An arginine on a strand of the target, a bacterial pseudouridine synthase, stands out at this site: the starting nanobody's CDR3 meets it with charge, backbone hydrogen bonds and packing all at once. Structures here are computed, and every change in binding is a prediction from the modelled interface rather than a measurement.

Target: MMERLQKFMAHAGVASRRKCEEIIEAGGVNVNGKTVRELGTKVDPAKDKVMVNGRLIRQKEKKVYLMMYKPRGYVSSVKDERGRKTVVDLLKDVKERVYPVGRLDYDSEGLLLLTNDGELTQALTHPKHQVAKTYKVRVEGIPSLDKLERMEKGIKLEDGITAPAKISLTHELDGNALLEITIREGKNRQVRRMCEFIGHSVKRLVRTQIGPVELRNMSVGEVKEINDKQLKELLKATGIRKKSQGGKRLSGKKPPR

Starting nanobody: QVQLQESGGGLEQPGGSLRLSCATSGVTSGLERIGWYRQAPGKQRELVATFYLGDIIEYADFVEGRFTISRDNAKNTVYLQMNGLRPEDTAVYYCHARFDDIWTDKPTNYWGQGTQVTVSS

Predicted structure:
């Protein structure tokens, strides 16, 4: 309900939080007709009128939830100091300032989520929530059943023992194998290190699913909104719920939701 | 096996219209580009219009707003609406798809057999 002024301004897309603090201190912010310079000031986004440099800003920043088929050769960041192409270069007609949820390596590909919902971002990247992630992995050589079972039960990596995983060998071609691997944790480069541990180099790695969100009928580089059902399941899985129960309307103006 | 099947070509008068269709089937994982090229007699195959990196559309300069590419993902079909046809639009029109498939290190191009479009002079 109440929110710090600089956070409110950042959520409304004025600037970064740090820059918003500078604007406040410089006297560029007016709340309900009064200039505010104190950084500890809190506002009610629903009731207070906030003006920045004479322009009325609207808090209710629309939450945006996107999925992308990340192509190889794109950096998973908002900006790259080396001038390489970034995943935000693939966004089209998105007014909101969104950022990637987690990352995929420059030469990695597949499902990447983007949002301006910081709570969802933190929840999806936090290991305690055990959000399932599924990968298609082309490896050099054909792993034996014993090796696949070792990966499924857990293997010791430099940063700990991997949790149980679901693994299947789906195809063999020309001495290589395609594996489908589902994990519920996110140790650094985990899938690659698991395959290396059993002696099979990773040739291609494609993330195909994060929780209920799947790469299905998407072209490389395509961006679309996460559908309402998938979004609801994502929010539930991370403990984030919209307080939108329909039965909370006491006036009876609208039916319960 | 990726397969591309064009339809909708034919003979038209200058200023006329045609709608080309390309149905896709087979493995579609890793689709990077899908669209239309054309080849007139004695000329090199040239881009007409394509989807690239999802929703980005690229048109050749000679289209000059006369053609529109669209698609219906539910039907796995890509369309080329051709309006304001001119005699120089006479060519075989090919559906083209480019896949960056998990089994290959380089993208692979696929072509349909082509459909003839003829605009009388």
């Amino acid at each position: 309900m109440m929110e710090r002024l600089q956070k409110f301004m950042a959520h409304a897309g004025v600037a970064s939080r740090r820059k918003c603090e500078e604007i406040i201190e410089a006297g560029g912010v007016n709340v309900n007709g009064k200039t505010v310079r104190e950084l500890g000031t809190k506002v009610d986004p629903a009731k207070d009128k906030v003006m920045v440099n004479g322009r009325l800003i609207r808090q209710k920043e629309k939450k945006v939830y996107l999925m992308m088929y990340k192509p190889r050769g794109y950096v998973s960041s908002v900006k790259d100091e080396r001038g390489r192409k970034t995943v935000v270069d693939l966004l089209k007609d998105v007014k909101e300032r969104v950022y990637p949820v987690g990352r995929l390596d420059y030469d990695s590909e597949g499902l990447l989520l983007l949002t301006n919902d910081g709570e969802l971002t933190q929840a999806l990247t936090h290991p305690k929530h055990q959000v399932a992630k599924t990968y298609k992995v082309r490896v050099e050589g054909i792993p034996s059943l014993d090796k696949l079972e070792r990966m499924e039960k857990g293997i010791k990596l430099e940063d700990g023992i991997t949790a149980p995983a679901k693994i299947s060998l789906t195809h063999e071609l020309d001495g290589n194998a395609l594996l489908e691997i589902t994990i519920r944790e996110g140790k650094n480069r985990q899938v690659r290190r698991m395959c290396e541990f059993i002696g099979h180099s990773v040739k291609r790695l494609v993330r195909t699913q994060i929780g209920p969100v799947e790469l299905r009928n998407m072209s490389v580089g395509e961006v679309k909104e996460i559908n309402d059902k998938q979004l609801k399941e994502l929010l539930k899985a991370t403990g984030i719920r919209k307080k939108s129960q329909g039965g909370k309307r006491l006036s009876g103006k609208k039916p319960p939701r | 096996q990726v397969q591309l099947q064009e339809s909708g070509g034919g003979l038209e008068q200058p200023g006329g219209s045609l709608r080309l269709s390309c149905a896709t089937s087979g493995v579609t994982s890793g689709l990077e580009r899908i669209g239309w090229y054309r080849q007139a007699p004695g000329k090199q195959r040239e881009l007409v219009a394509t989807f690239y990196l999802g929703d980005i559309i690229e048109y050749a300069d000679f289209v000059e707003g006369r053609f529109t590419i669209s698609r219906d993902n539910a039907k796995n079909t890509v369309y080329l609406q051709m309006n304001g046809l001119r005699p120089e639009d006479t060519a075989v029109y090919y559906c083209h798809a480019r896949f960056d498939d998990i089994w290959t290190d380089k993208p692979t191009n696929y072509w349909g057999q082509g459909t003839q479009v003829t605009v009388s002079s």

Numbering is sequential along each chain, not an antibody scheme. The arginine is target R204, which forms a salt bridge with the nanobody's D100. The nanobody's I102 and W103 lie against neighbouring strands, while CDR1 and CDR2 meet the loop around target V220. This design is the current lead, and each trial's substitutions are made on the lead of that moment.

Trial 1, L53→T with I102→D, is predicted to diminish binding sharply. L53 packs against target P71, L90 and G221, and I102 against K136, L178, R204 and V206. The variant has no reliable pose. Both substitutions give up nonpolar surface, and despite the basic neighbours, aspartate probably suits the isoleucine's hydrocarbon setting poorly.

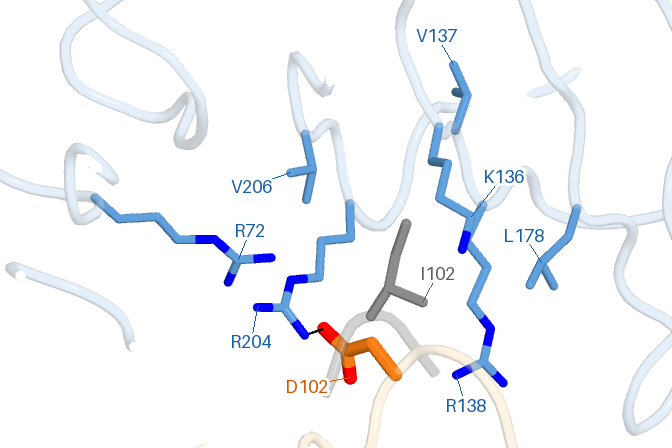
I102→D near target K136, L178, R204 and V206, with the old side chain gray, the new one orange and target residues blue. These views use one predicted model apiece and draw its polar contacts as dashes; the discussion ignores those that don't recur across predictions.

In trial 2, L31→S and D55→E make the modelled interaction much weaker. Both original residues hydrogen-bond through their backbones, L31 to target V220 and D55 to target K92. The new residues could do likewise, yet the variant cannot be placed with confidence, so those bonds do not explain the loss.

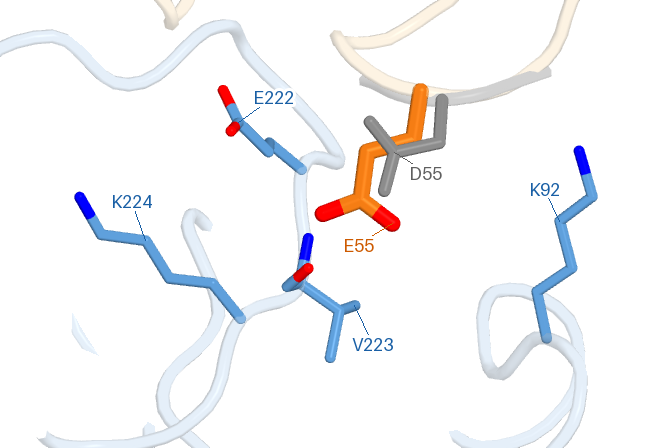
D55→E on the earlier pose, near target K92 and E222.

Trial 3 combines L53→S and D55→S and badly underperforms in silico. No dependable pose emerges. Serine is probably too small and polar to replace leucine against target P71 and L90, though the substitutions are not separated here.

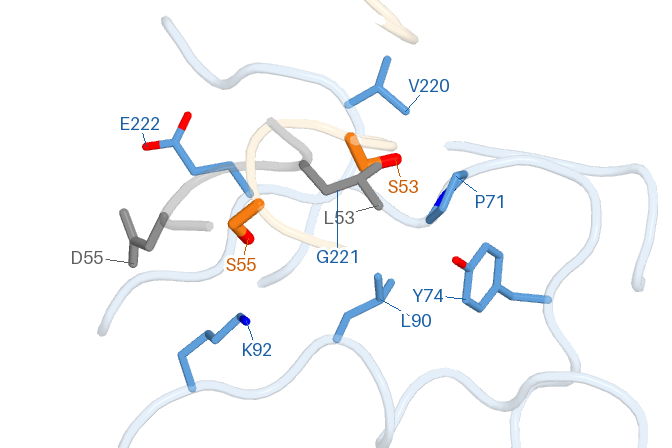
L53→S and D55→S near target P71, L90 and K92.

With I102→V and W103→Y, trial 4 is a far poorer predicted binder. W103 spreads across the target's R138, H171, L173 and L178, beside the surface I102 covers. The variant's placement is uncertain; shrinking both side chains may leave this patch underfilled.

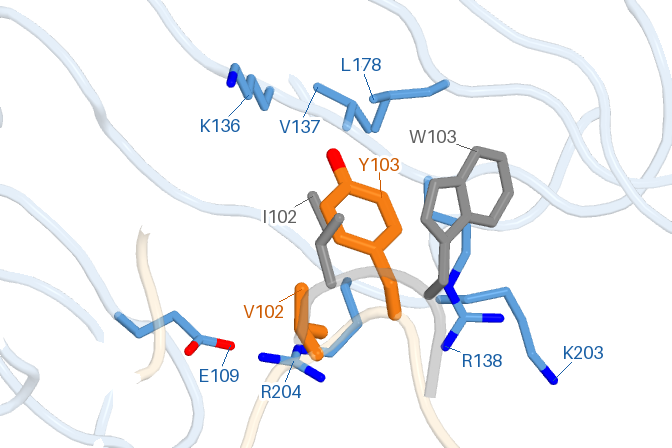
I102→V and W103→Y on the earlier pose, near target K136, R138 and L178.

Trial 5 pairs G30→H with D55→E, and the modelled interaction weakens greatly. G30 only grazes target Y69 and V220, perhaps leaving little room for a ring. The pose is unresolved, however, and E55, shared with trial 2, is also suspect.

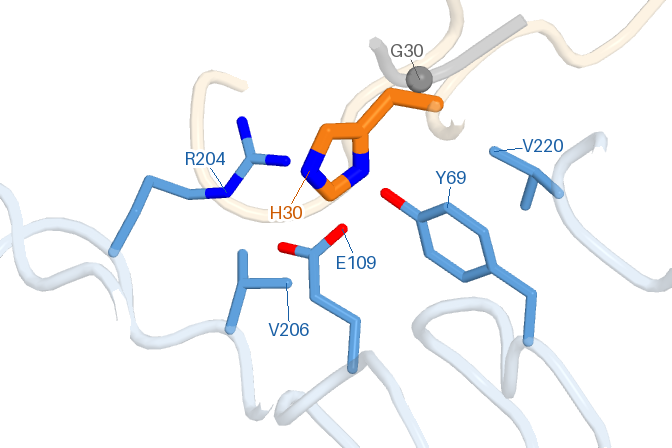
G30→H on the earlier pose, near target Y69 and V220.

Trial 6, G54→N with D105→E, outperforms in silico and becomes the current lead. Position 54 exchanges a backbone bond to target V220 for packing on S219 and E222. Position 105 leaves its salt bridge with target R138 for one with K203 and a hydrogen bond to N176, although it nears the like-charged D174.

Elsewhere, the nanobody's S29 gains hydrogen bonds to the target backbone at N217 and M218, and G30 pairs with M218. D100 moves away from acidic target E109, while W103 loses R138 and L173. The gain may come from this broader reseating, and neither substitution can take sole credit.

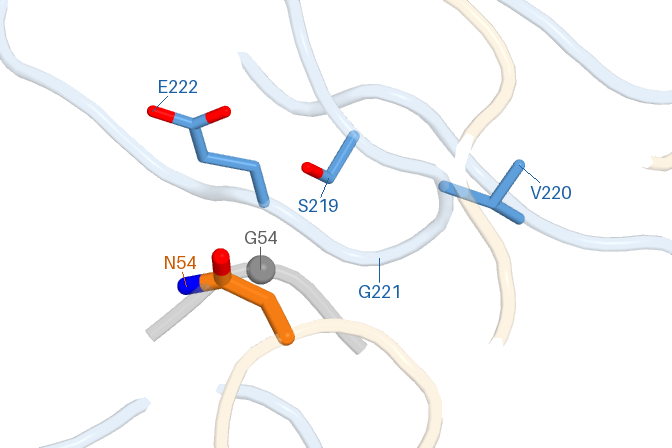
G54→N beside target S219, V220 and E222.

L31→M and D55→G, in trial 7, are predicted to diminish binding severely. In the current lead, L31 rests on target S219 while bonding to V220, and D55 rests on target K92. The variant has no trustworthy pose. Methionine preserves nonpolar bulk, whereas glycine removes a side chain and may loosen CDR2.

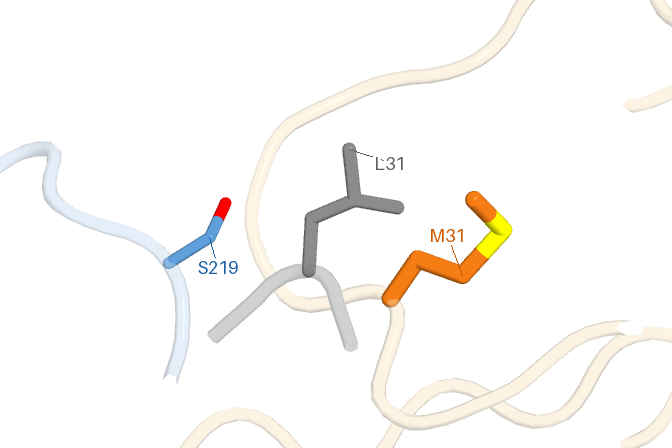
L31→M beside target S219.

Trial 8 makes D55→S alone and gives a better predicted binder, now the current lead. Both residues pack on target K92, so the contacts offer no clear reason. A small, neutral, polar group may simply sit more easily here. In hindsight, L53→S looks the likelier liability in trial 3, although the background differed.

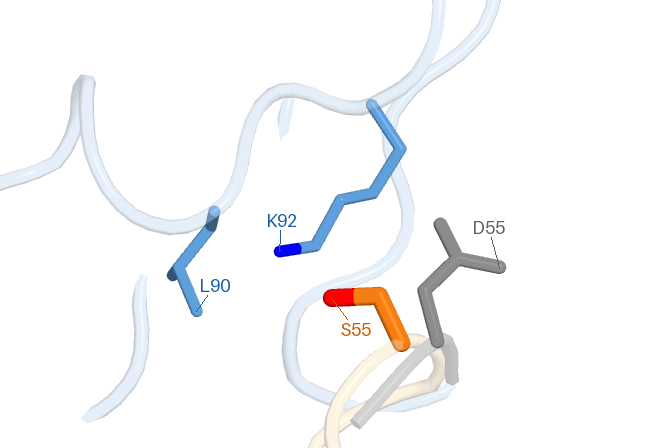
D55→S near target L90 and K92.

In trial 9, T28→S with S55→Y underperforms heavily in silico. Position 28 loses a faint touch on target N217. Tyrosine keeps target K92, adds packing on E222 and V223, and hydrogen-bonds to the V223 backbone. The extra contacts bring no net benefit, possibly because accommodating the ring costs more than they return.

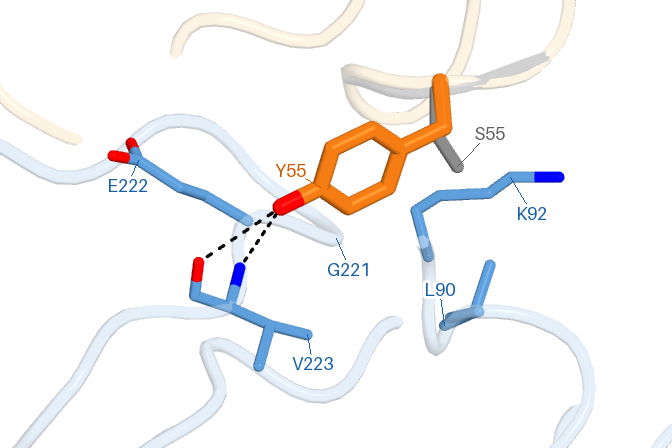
S55→Y near target K92, E222 and V223.

Trial 10 introduces S29→D and L31→M; the modelled interaction gets stronger, and this becomes the current lead. D29 keeps the hydrogen bonds to the target backbone at N217 and M218 and adds packing on N217. A carboxylate is well suited to accepting bonds from backbone amides. M31 preserves leucine's contacts, while E32 gains packing on target V220 and L53 loses target L90. Credit is shared, but the acceptance of M31 turns suspicion in trial 7 toward G55.

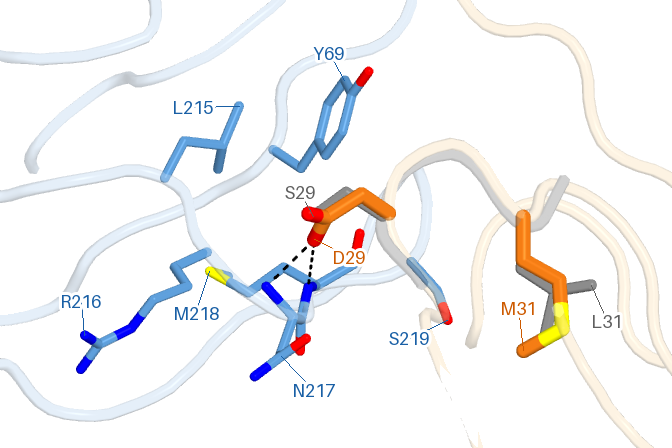
S29→D and L31→M along target N217, M218 and S219.

E32→Y and T104→L make trial 11 a much poorer predicted binder. Tyrosine still packs on target V220, and position 104 keeps its backbone bond to target R138. W103 slips off target K136, hinting at a disturbed CDR3, but so small a change does little to explain the drop.

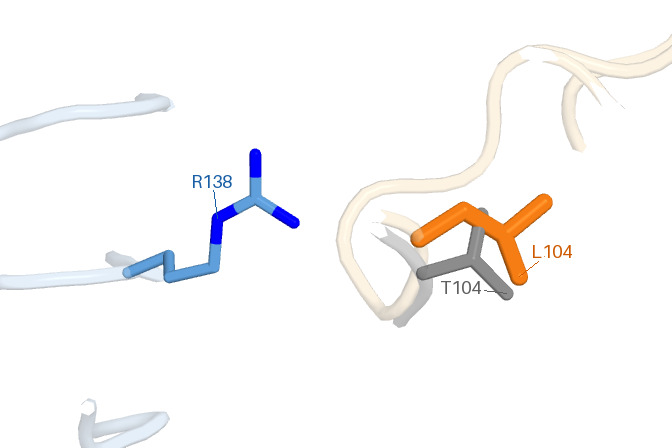
T104→L beside target R138.

Trial 12, N54→A with D101→P, leaves predicted binding about level, and the current lead stays. Alanine holds target E222 but not G221. D101 only brushes target R138 and R204, and proline still brushes R204. W103 loses target K136, H171 and L178 at no evident net cost, which argues against blaming its K136 contact in trial 11.

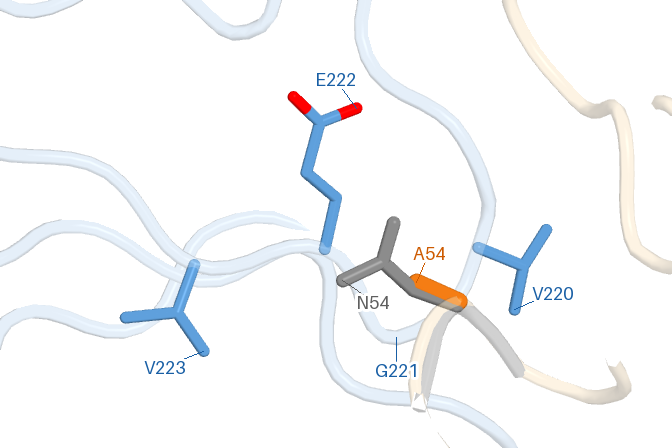
N54→A near target G221 and E222.

In trial 13, S55→V alone makes the modelled interaction far weaker. Serine now just skims target L90; valine packs on both L90 and K92, while E32 loses target V220. A branched, nonpolar group here may nudge the nanobody out of its preferred seating.

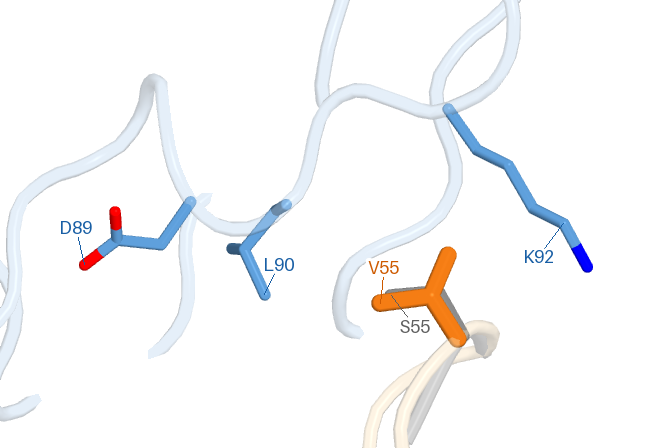
S55→V near target L90 and K92.

Trial 14 joins D101→P and T104→L and is predicted to diminish binding markedly. The pose becomes uncertain, so the fate of position 104's bond to target R138 is unknown. Proline was tolerated in trial 12, suggesting that leucine, or the pair together, unsettles CDR3.

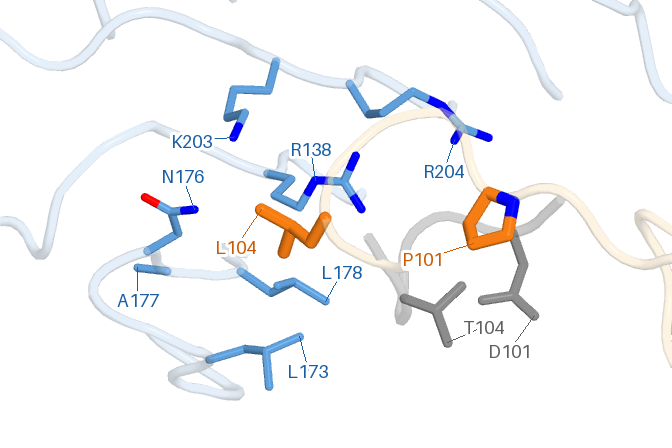
D101→P and T104→L on the earlier pose, near target R138 and R204.

With D29→L and S55→A, trial 15 underperforms by a wide margin in silico. No convincing pose is found. Leucine's side chain cannot reproduce D29's hydrogen bonds to target N217 and M218, a plausible cause, though position 55 also loses its hydroxyl.

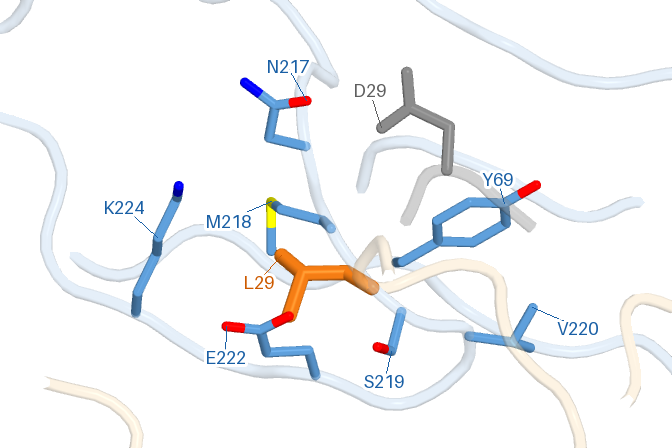
D29→L on the earlier pose, near target N217 and M218.

Trial 16 makes only T104→V, and the result is a far poorer predicted binder. The backbone bond to target R138 survives, while E32 again loses target V220. Valine nearly matches threonine in shape but lacks its hydroxyl; the contacts do not show why that should cost so much.

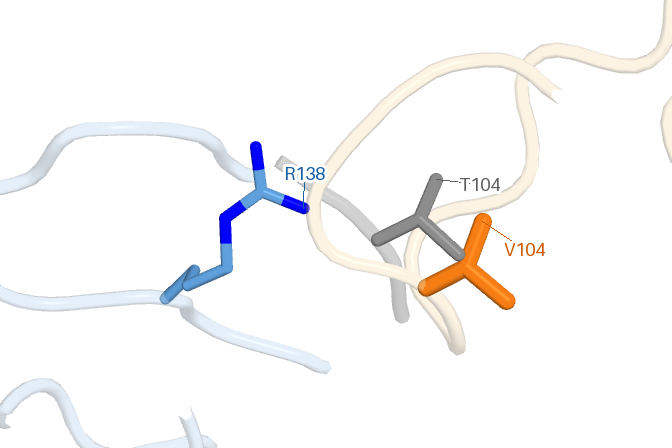
T104→V beside target R138.

In trial 17, D29→S with T104→L leaves the modelled interaction essentially unchanged, and the current lead stays. S29 hydrogen-bonds to target N217's backbone and side chain but loses M218, and the nanobody's T28 gains bonds to N217. L104 keeps the backbone bond to target R138. A hydroxyl at 104 is therefore not indispensable, and leucine's effect seems to depend on its companion substitution.

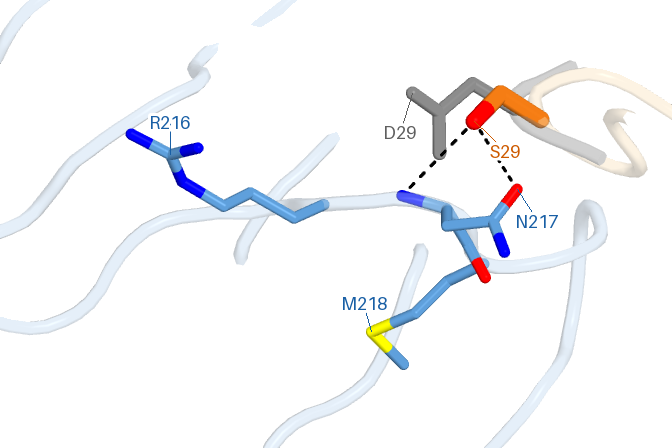
D29→S near target R216, N217 and M218.

The best design is that of trial 10, carrying S29→D, L31→M, G54→N, D55→S and D105→E. It is a far better predicted binder than the start, with a confidently modelled interface.

Final nanobody: QVQLQESGGGLEQPGGSLRLSCATSGVTDGMERIGWYRQAPGKQRELVATFYLNSIIEYADFVEGRFTISRDNAKNTVYLQMNGLRPEDTAVYYCHARFDDIWTEKPTNYWGQGTQVTVSS

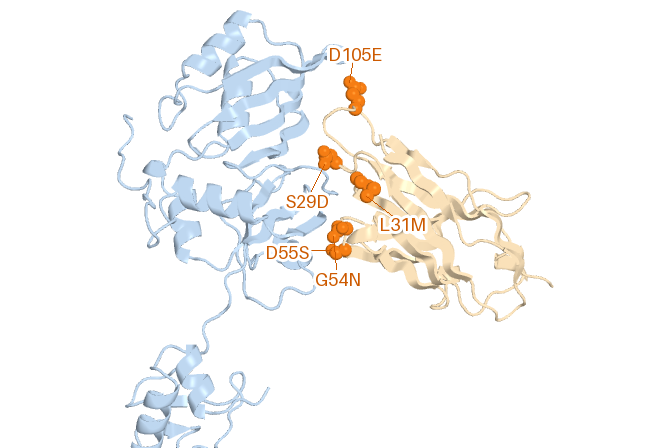
The final complex, target pale blue and nanobody pale orange, with side chains that differ from the start as orange spheres.

The predictions favor a binder that holds both the target's strands and its N217–E222 loop. On the strands, they favor acidic D100 against target R72 and R204, with bulky, nonpolar I102 and W103 covering the surface around K136, L178 and V206. D100 is never varied, and the other two change only in paired substitutions. Threonine is the safest choice at 104, whose backbone bonds to target R138, and E105 reaches target N176.

Along the loop, the predictions favor a small hydrogen-bonding residue at 29, aspartate or serine, facing target N217 and M218. Methionine or leucine suits 31, against target S219 and V220, and leucine suits 53, against P71, Y74 and V220. Asparagine at 54 rests on target G221 and E222, while 55 does best as serine. The changes to avoid are valine at 55 or 104 and, on evidence from pairs, smaller or more polar residues at 53, 102 and 103, a nonpolar one at 29, and bulk at 55, even when it adds contacts.